# Swapping side chains on a minibinder for a lactose phosphotransferase component

The target is the lactose-specific phosphotransferase enzyme IIA component from Bacillota.

Target sequence: MEGLEFICFKIISSAGIAKSSYIKAIQCAKKGDFEKSRDLIIEGKNQFMEAHRVHLELINKEVTTGNVEVNLLLVHAEDQLISTQTCRMIAEEVIECYERIIELEKKI

Starting binder: GAAEVVLDLYRDESTSPEDVALAFNSIVNHLMLAGIRRGSDDAVRLLRSLVDQVRAEAPDDDEAQEAVEEVRNSPAYEVLMRRLQ

Predicted complex (target, then binder):
């Protein structure tokens, strides 16, 4: 069974890859490339889903070992899940804004 | 409730294929942690309700059903459900 530290790093890594995909999706939307923007959102959501699956591994470890000692690395890993969800929500709103801007530009 | 949030996504035709499973997993993990770390029986009841309702009412969503089965077979779920008996 993999150690707690490795599980936390897996969560942090998957969340970070998801955030990177969301930021790239915004940049594509800014350029008007909404097909690639949507693909990057999907890619980010898949990486974020993997982070949640790894988090379930941690929850199962806590149950089966009686406790998991809370430390700064664990707090950081769980914080990354929250911040990545926020990043996705903001990215989707910003992409929608670019969609509306480009539609308005077509009317000028 | 929690189940309503997930099932509203399932019923929305604009929802991308992975969103239901993602919402389900996120809410499940939060409810499990509340049950385990804070001793919240209310969270465990919500968890049971969420799992049961998504299983019954989103049968066509393969990713959501896979997530439901992974949760139902997990040690954490088994422990938490025994607490309600």
């Amino acid at each position: 069974m993999e150690g707690l530290e490795f599980i936390c790093f897996k969560i942090i890594s998957s969340a970070g890859i998801a955030k990177s995909s969301y930021i790239k999706a915004i940049q594509c939307a800014k350029k008007g490339d909404f097909e690639k923007s949507r693909d990057l959102i999907i890619e980010g959501k898949n990486q974020f889903m993997e982070a949640h699956r790894v988090h379930l591994e941690l929850i199962n470890k806590e149950v089966t070992t009686g406790n998991v000692e809370v430390n700064l690395l664990l707090v950081h890993a769980e914080d990354q899940l929250i911040s990545t969800q926020t990043c996705r929500m903001i990215a989707e709103e910003v992409i929608e804004c670019y969609e509306r801007i480009i539609e308005l530009e077509k009317k000028i | 409730g929690a189940a309503e949030v997930v099932l509203d996504l399932y019923r929305d035709e604009s929802t991308s294929p992975e969103d239901v499973a993602l919402a389900f997993n996120s809410i499940v993990n939060h409810l499990m942690l509340a049950g385990i770390r804070r001793g919240s029986d209310d969270a465990v009841r919500l968890l049971r309700s969420l799992v049961d309702q998504v299983r019954a009412e989103a049968p066509d969503d393969d990713e959501a059903q896979e997530a439901v089965e992974e949760v139902r077979n997990s040690p954490a779920y088994e422990v938490l459900m025994r607490r309600l008996q």

Every structure and outcome here is a computed view of the interface, and none is a laboratory measurement.

## Round 1: Ser74Thr

The Ser74Thr swap seems to hurt predicted binding. Binder Ser74 sits in a loop and grazes target Asn60, while the threonine variant cannot be placed reliably on the target. Threonine keeps the hydroxyl but adds a methyl branch near the backbone, which this loop may accommodate poorly. The starting design remains the incumbent, the best design so far.

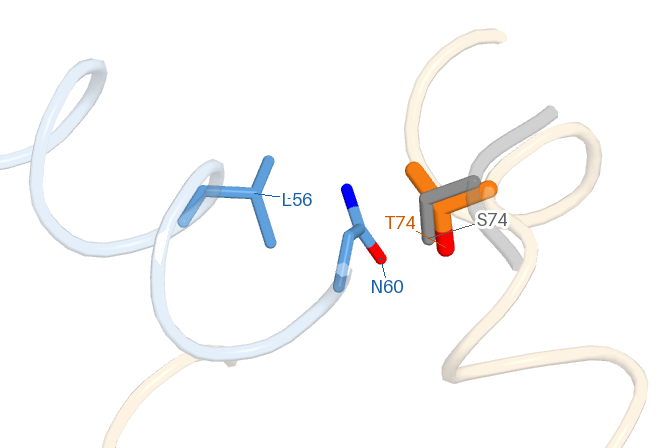
Ser74Thr near target Leu56 and Asn60, with the old side chain gray, the new one orange and target residues blue. These views use one predicted model apiece and draw its polar contacts as dashes; the text follows the consensus of the predictions, so the two can differ.

## Round 2: Glu63Ala

With Glu63Ala, predicted affinity for the target is maintained. Glu63, in binder helix 4, only brushes target Met49, and alanine makes no lasting contact. Binder Leu22 also loses its contact with target Lys45, at no evident cost. The glutamate appears dispensable, but a tie leaves the incumbent in place.

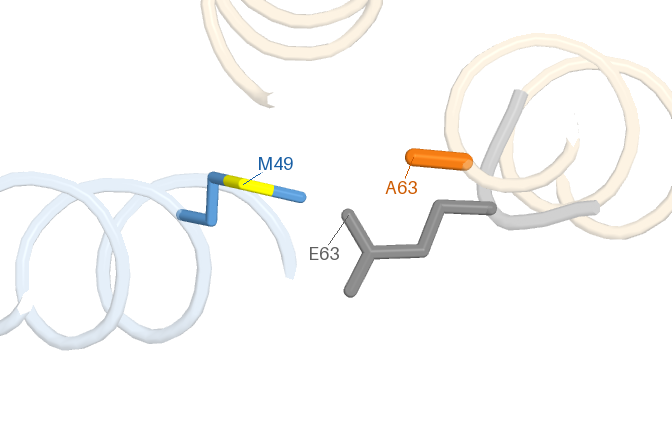
Glu63Ala beside target Met49.

## Round 3: Leu22Phe

The binder with Leu22Phe is a weaker predicted hit than the incumbent. Leu22, in binder helix 2, nestles against target Lys45, Phe48 and Met49. With phenylalanine, no dependable binding arrangement emerges. Both side chains are hydrophobic, so the likely problem is fitting a larger, rigid ring into a space that suits leucine. Leu22 stays.

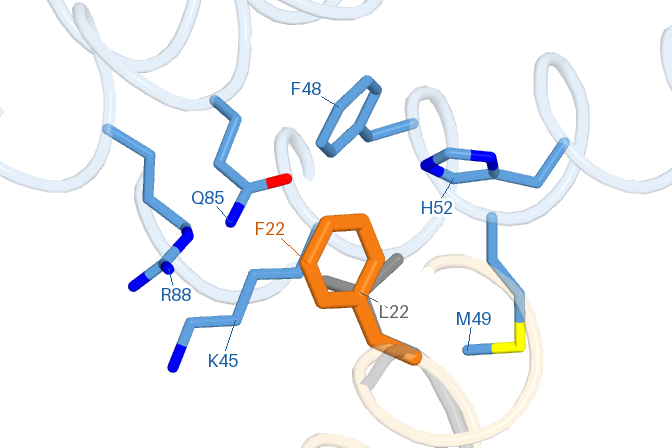
Leu22Phe overlaid on the earlier design's pose, near target Lys45, Phe48 and Met49.

## Round 4: His30Arg

Against the incumbent, the His30Arg variant wins on predicted affinity. His30, in binder helix 2, has no consistent partner, whereas the longer arginine just reaches target Ile82. So faint a contact does not explain the gain. Arg30 is carried forward.

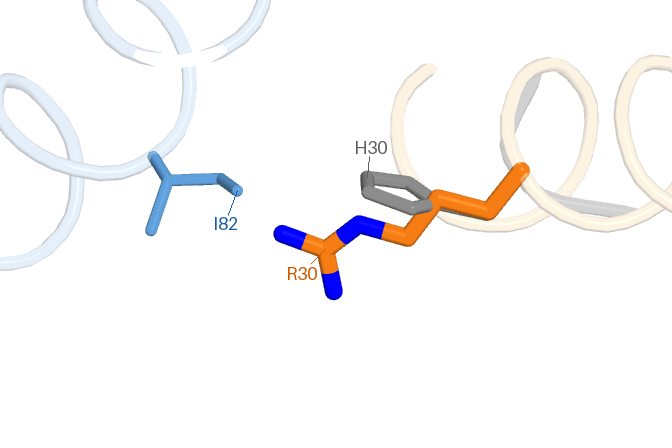
His30Arg beside target Ile82.

## Round 5: Arg37Met and Pro75Gly

For Arg37Met with Pro75Gly, modelled affinity is greatly diminished versus the incumbent. Arg37, in binder helix 2, forms salt bridges with target Glu62 and Glu78, and Pro75, in helix 5, rests against target Asn60 and Thr64. The variant's placement is uncertain. Methionine cannot pair with those negative charges, and glycine trades a rigid ring for flexibility, so either swap could be responsible. Neither is kept.

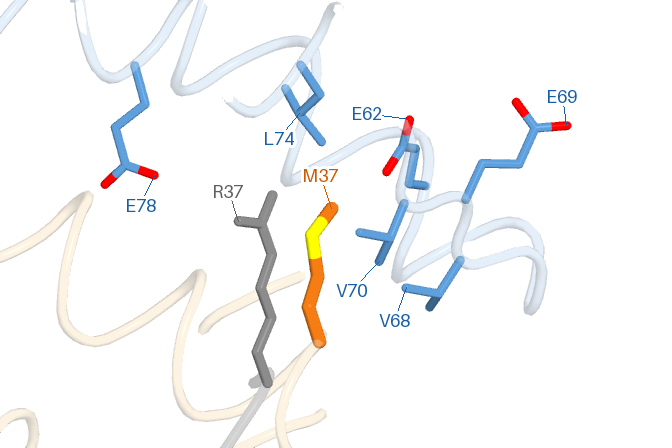
Arg37Met near target Glu62, Leu74 and Glu78.

## Round 6: Asn29Asp

The Asn29Asp swap appears to weaken computed binding. Asn29, in binder helix 2, hydrogen-bonds to the backbone of target His52 and lies against target Ile59. The variant yields no trustworthy complex. Aspartate has nearly the same shape, but it is charged and lacks the amide's hydrogen-bond donor, which suggests that shape alone is insufficient here. The incumbent stands.

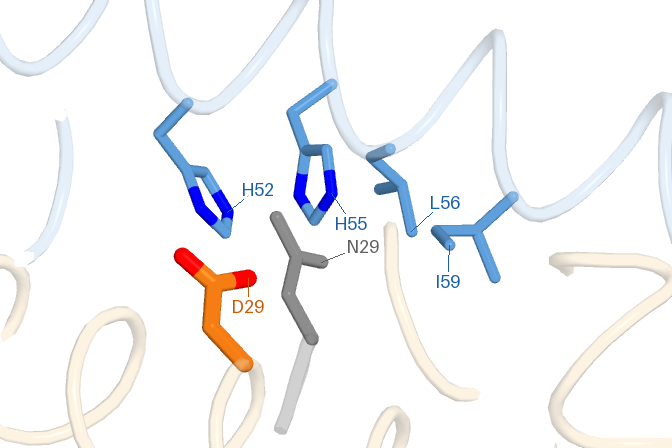
Asn29Asp among target His52, His55, Leu56 and Ile59.

## Round 7: Asn25Met

With Asn25Met, predicted affinity for the target is greatly improved. Asn25, in binder helix 2, leans on target His52, while methionine spans target Met49, His52 and Leu56. These lie on successive turns of a helix, and a flexible, nonpolar side chain probably covers them better than a short amide.

The gain comes despite changes elsewhere. Binder Asn29 loses a hydrogen bond to target His55, binder Glu70 leaves target Leu56, and binder Asp19 now sits near the similarly charged target Glu92. Met25 joins Arg30 in the incumbent.

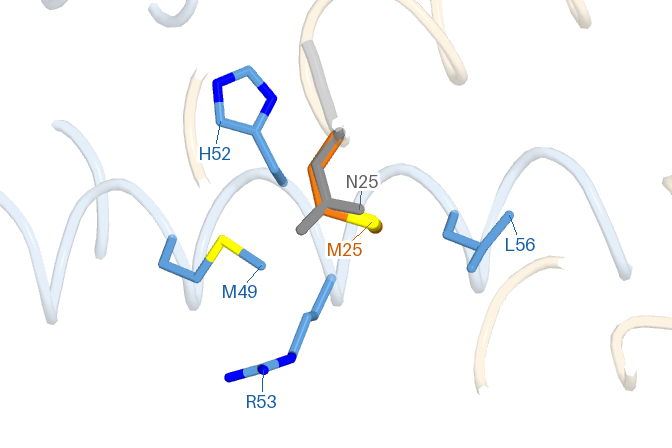
Asn25Met with target Met49, His52, Arg53 and Leu56.

## Round 8: Arg30Ser and Pro75His

The binder with Arg30Ser and Pro75His is a far weaker predicted hit. In the incumbent, binder Arg30 now hydrogen-bonds to target Gln85, a link the short serine does not make. Binder Pro75 sits against target Asn60, whereas histidine only skims target Asn60, Val63 and Thr64. Both sites loosen, so the loss cannot be assigned to either, and both swaps are dropped.

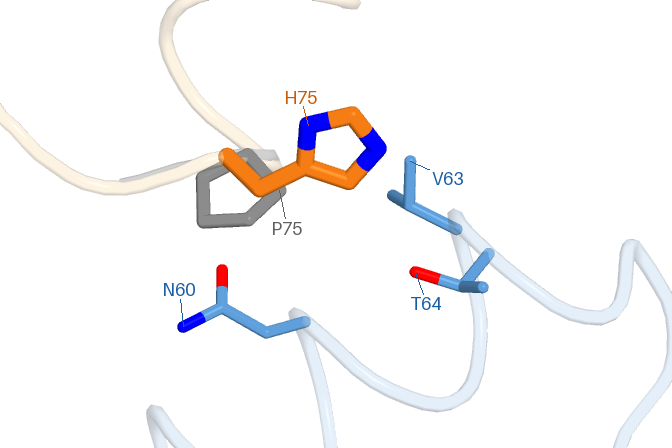
Pro75His near target Asn60, Val63 and Thr64.

## Round 9: Ser74Tyr

Against the incumbent, Ser74Tyr loses heavily on predicted affinity. The binder's loop serine now rests on target Leu56, and with tyrosine the complex becomes uncertain. Together with the threonine result, this suggests that there is little spare room at position 74. Serine stays.

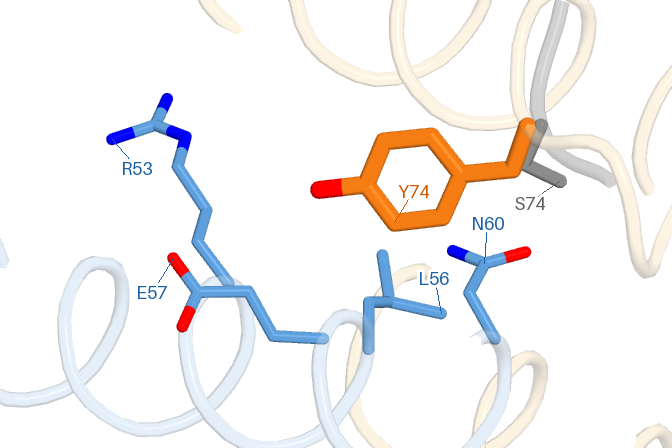
Ser74Tyr with target Arg53, Leu56, Glu57 and Asn60.

## Round 10: Pro75Trp

Pro75Trp retains about the incumbent's modelled affinity. Binder Pro75 contacts target Asn60, while tryptophan lies against target Thr64 and hydrogen-bonds through its backbone to that same asparagine. Position 75 can thus accept bulk, perhaps provided that close contact survives. With no gain, the incumbent keeps proline.

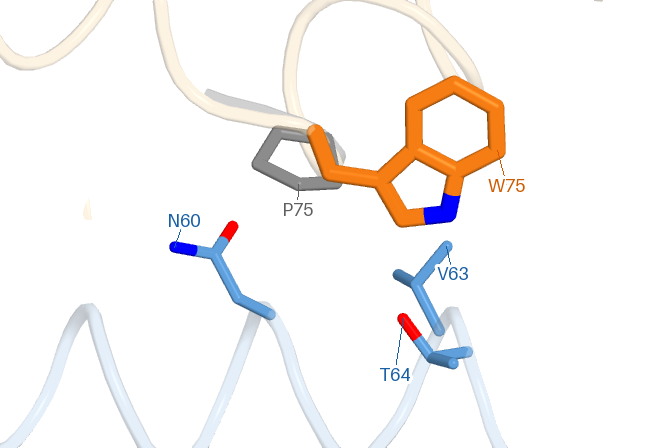
Pro75Trp beside target Asn60, Val63 and Thr64.

## Round 11: Asn29His and Ile36Asn

Together, Asn29His and Ile36Asn seem to hurt predicted binding badly. In the incumbent, binder Asn29 bonds to the backbone of target His52, and Ile36, further along helix 2, meets target Glu62 and Val63. The variant has no reliable placement. A histidine ring may disturb the hydrogen-bond geometry, and asparagine puts a polar group where a hydrophobic one fits, but these effects cannot be separated. Neither swap is kept.

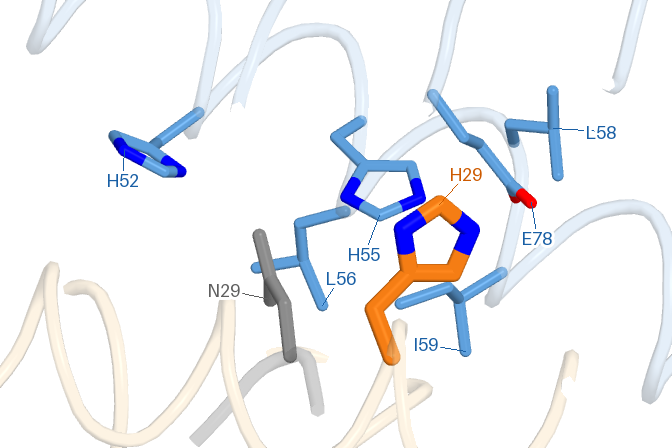
Asn29His overlaid on the earlier design's pose, near target His52, His55 and Ile59.

## Round 12: Glu18Leu and Leu46Gln

With Glu18Leu and Leu46Gln, predicted affinity is improved. In a binder loop, Glu18 lies against target Ile42 and Lys45. Leucine instead meets target Lys45 and Asn46, and binder Ala21 gains contact with target Met49. Binder position 46, in helix 3, makes no stable target contact before or after.

Leucine may suit the hydrocarbon stretch of the lysine side chain, although neither swap is tested alone and the credit belongs to the pair. Both enter the incumbent.

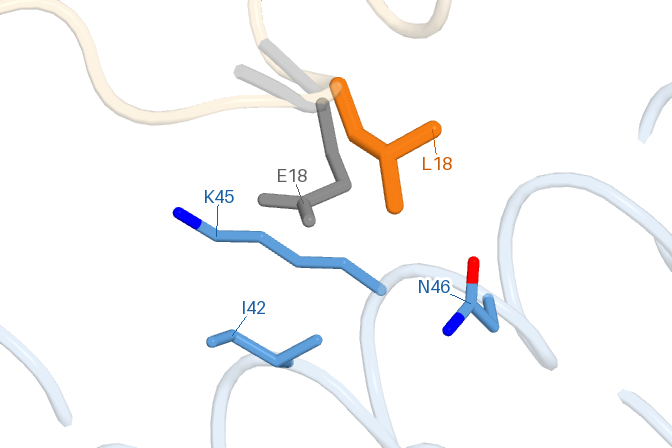
Glu18Leu with target Ile42, Lys45 and Asn46.

## Round 13: Asn29Asp and Ile36Ala

The binder with Asn29Asp and Ile36Ala is a weaker predicted hit than the incumbent. Binder Asp29 hydrogen-bonds to target His52 and His55, but lacks asparagine's bond to the target backbone and its contact with target Ile59. Binder Ala36 scarcely reaches target Glu62 and Val63, which isoleucine covers.

Elsewhere, binder Leu33 gains contact with target His55, while binder Met25 loses target Leu56. Thinner nonpolar contact may contribute to the loss, though Asn29Asp is unfavorable even alone. The incumbent is unchanged.

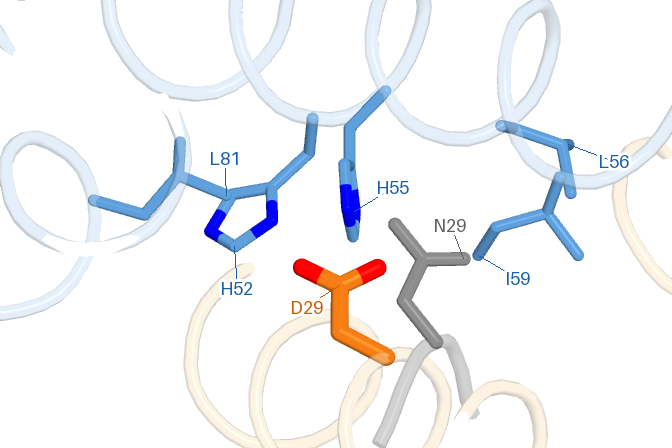
Asn29Asp among target His52, His55, Leu56, Ile59 and Leu81.

## Round 14: Asp19Trp and Val71Met

Against the incumbent, the variant with Asp19Trp and Val71Met loses by a wide margin on predicted affinity. Asp19, in binder helix 2, forms a salt bridge with target Lys45, and Val71, in helix 4, lightly touches target Leu56. The variant cannot be positioned with confidence. Tryptophan removes the possible repulsion from target Glu92 but also gives up the salt bridge, and either larger side chain could crowd its surroundings. Both swaps are dropped.

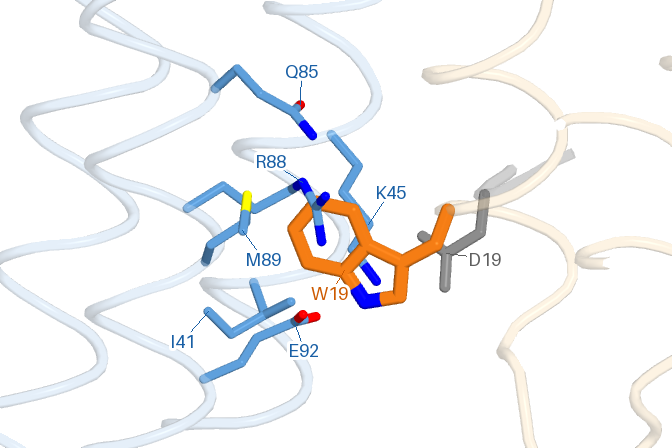
Asp19Trp overlaid on the earlier design's pose, near target Lys45, Arg88 and Glu92.

## Round 15: Leu18Asn

For Leu18Asn, computed affinity is diminished versus the incumbent. The binder trades leucine's snug contact with target Lys45 and Asn46 for a hydrogen bond to the latter, and binder Ala21 parts from target Met49. A polar group must give up bonds to water to make such a link, which may be why it fails to compensate. Leu18 stays.

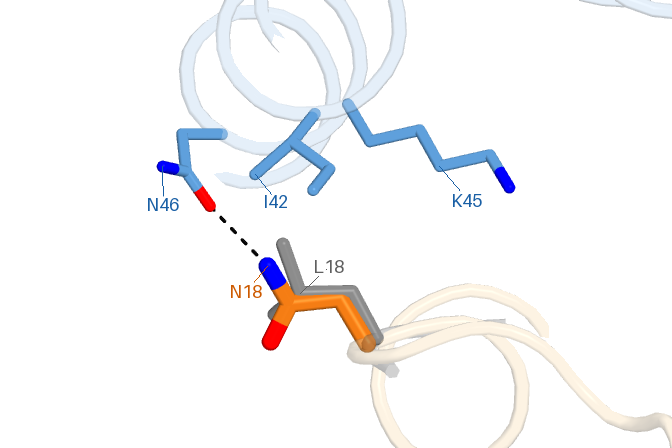
Leu18Asn with target Ile42, Lys45 and Asn46.

## Round 16: Leu33Asp

The Leu33Asp swap seems to hurt modelled binding. Leu33, in binder helix 2, rests on target Ile59, whereas aspartate brings a negative charge close to target Glu62 and Glu78. Binder Arg37 also fits less closely against target Glu62, although binder Asn29 settles against target His55. Charge repulsion and lost hydrophobic contact are the likely costs. The incumbent keeps leucine.

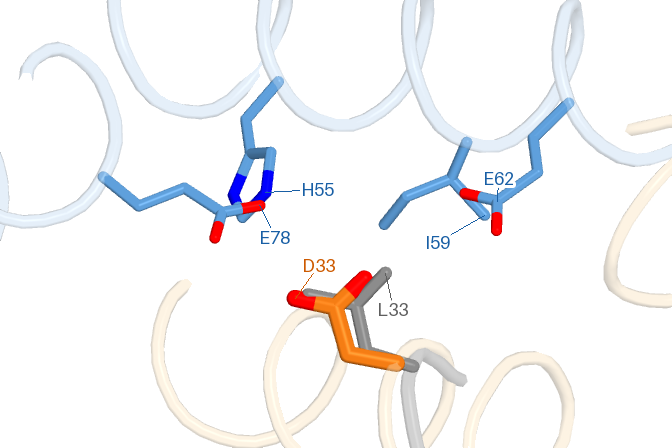
Leu33Asp near target His55, Ile59, Glu62 and Glu78.

## The resulting design

The best design in the series carries Glu18Leu, Asn25Met, His30Arg and Leu46Gln. It is predicted to bind far better than the start, and its interface is modelled with confidence.

Final binder: GAAEVVLDLYRDESTSPLDVALAFMSIVNRLMLAGIRRGSDDAVRQLRSLVDQVRAEAPDDDEAQEAVEEVRNSPAYEVLMRRLQ

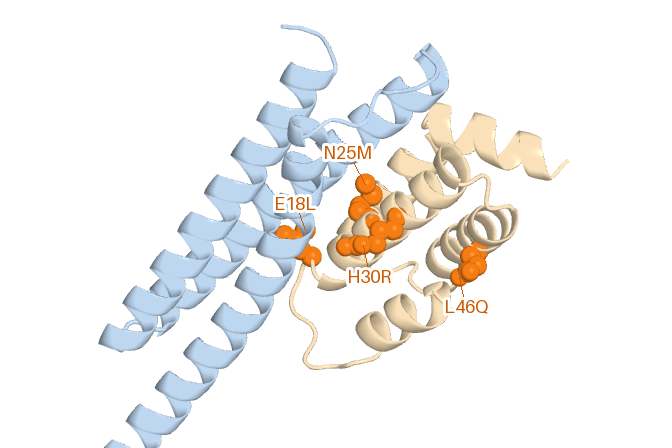
The whole final complex, with the target pale blue, the binder pale orange and side chains that differ from the start as orange spheres.

## What this target wants from a binder

The predictions favor a run of nonpolar, nonaromatic side chains along the target helix from Lys45 to Val63. Binder Leu18, Ala21, Leu22 and Met25 cover the stretch from target Lys45 to Leu56, and methionine at 25 gives the largest gain traced to a single swap. Binder Met32, Leu33, Ile36, Ala76 and Val79 extend that cover over target Ile59 and Val63.

Around this run, the favored design has well-matched polar groups. Binder Asn29 offers a neutral amide to the backbone of target His52, and arginine is preferred to histidine at binder position 30. Binder Asp19 pairs with target Lys45, binder Glu70 with target Arg53, and binder Arg37 with target Glu62 and Glu78, although no round isolates these salt bridges.

On the binder, the predictions tolerate alanine at 63 and tryptophan at 75. They argue against enlarging Ser74, placing phenylalanine at 22, exchanging Leu18 for a short amide, or adding negative charge at 29 or 33.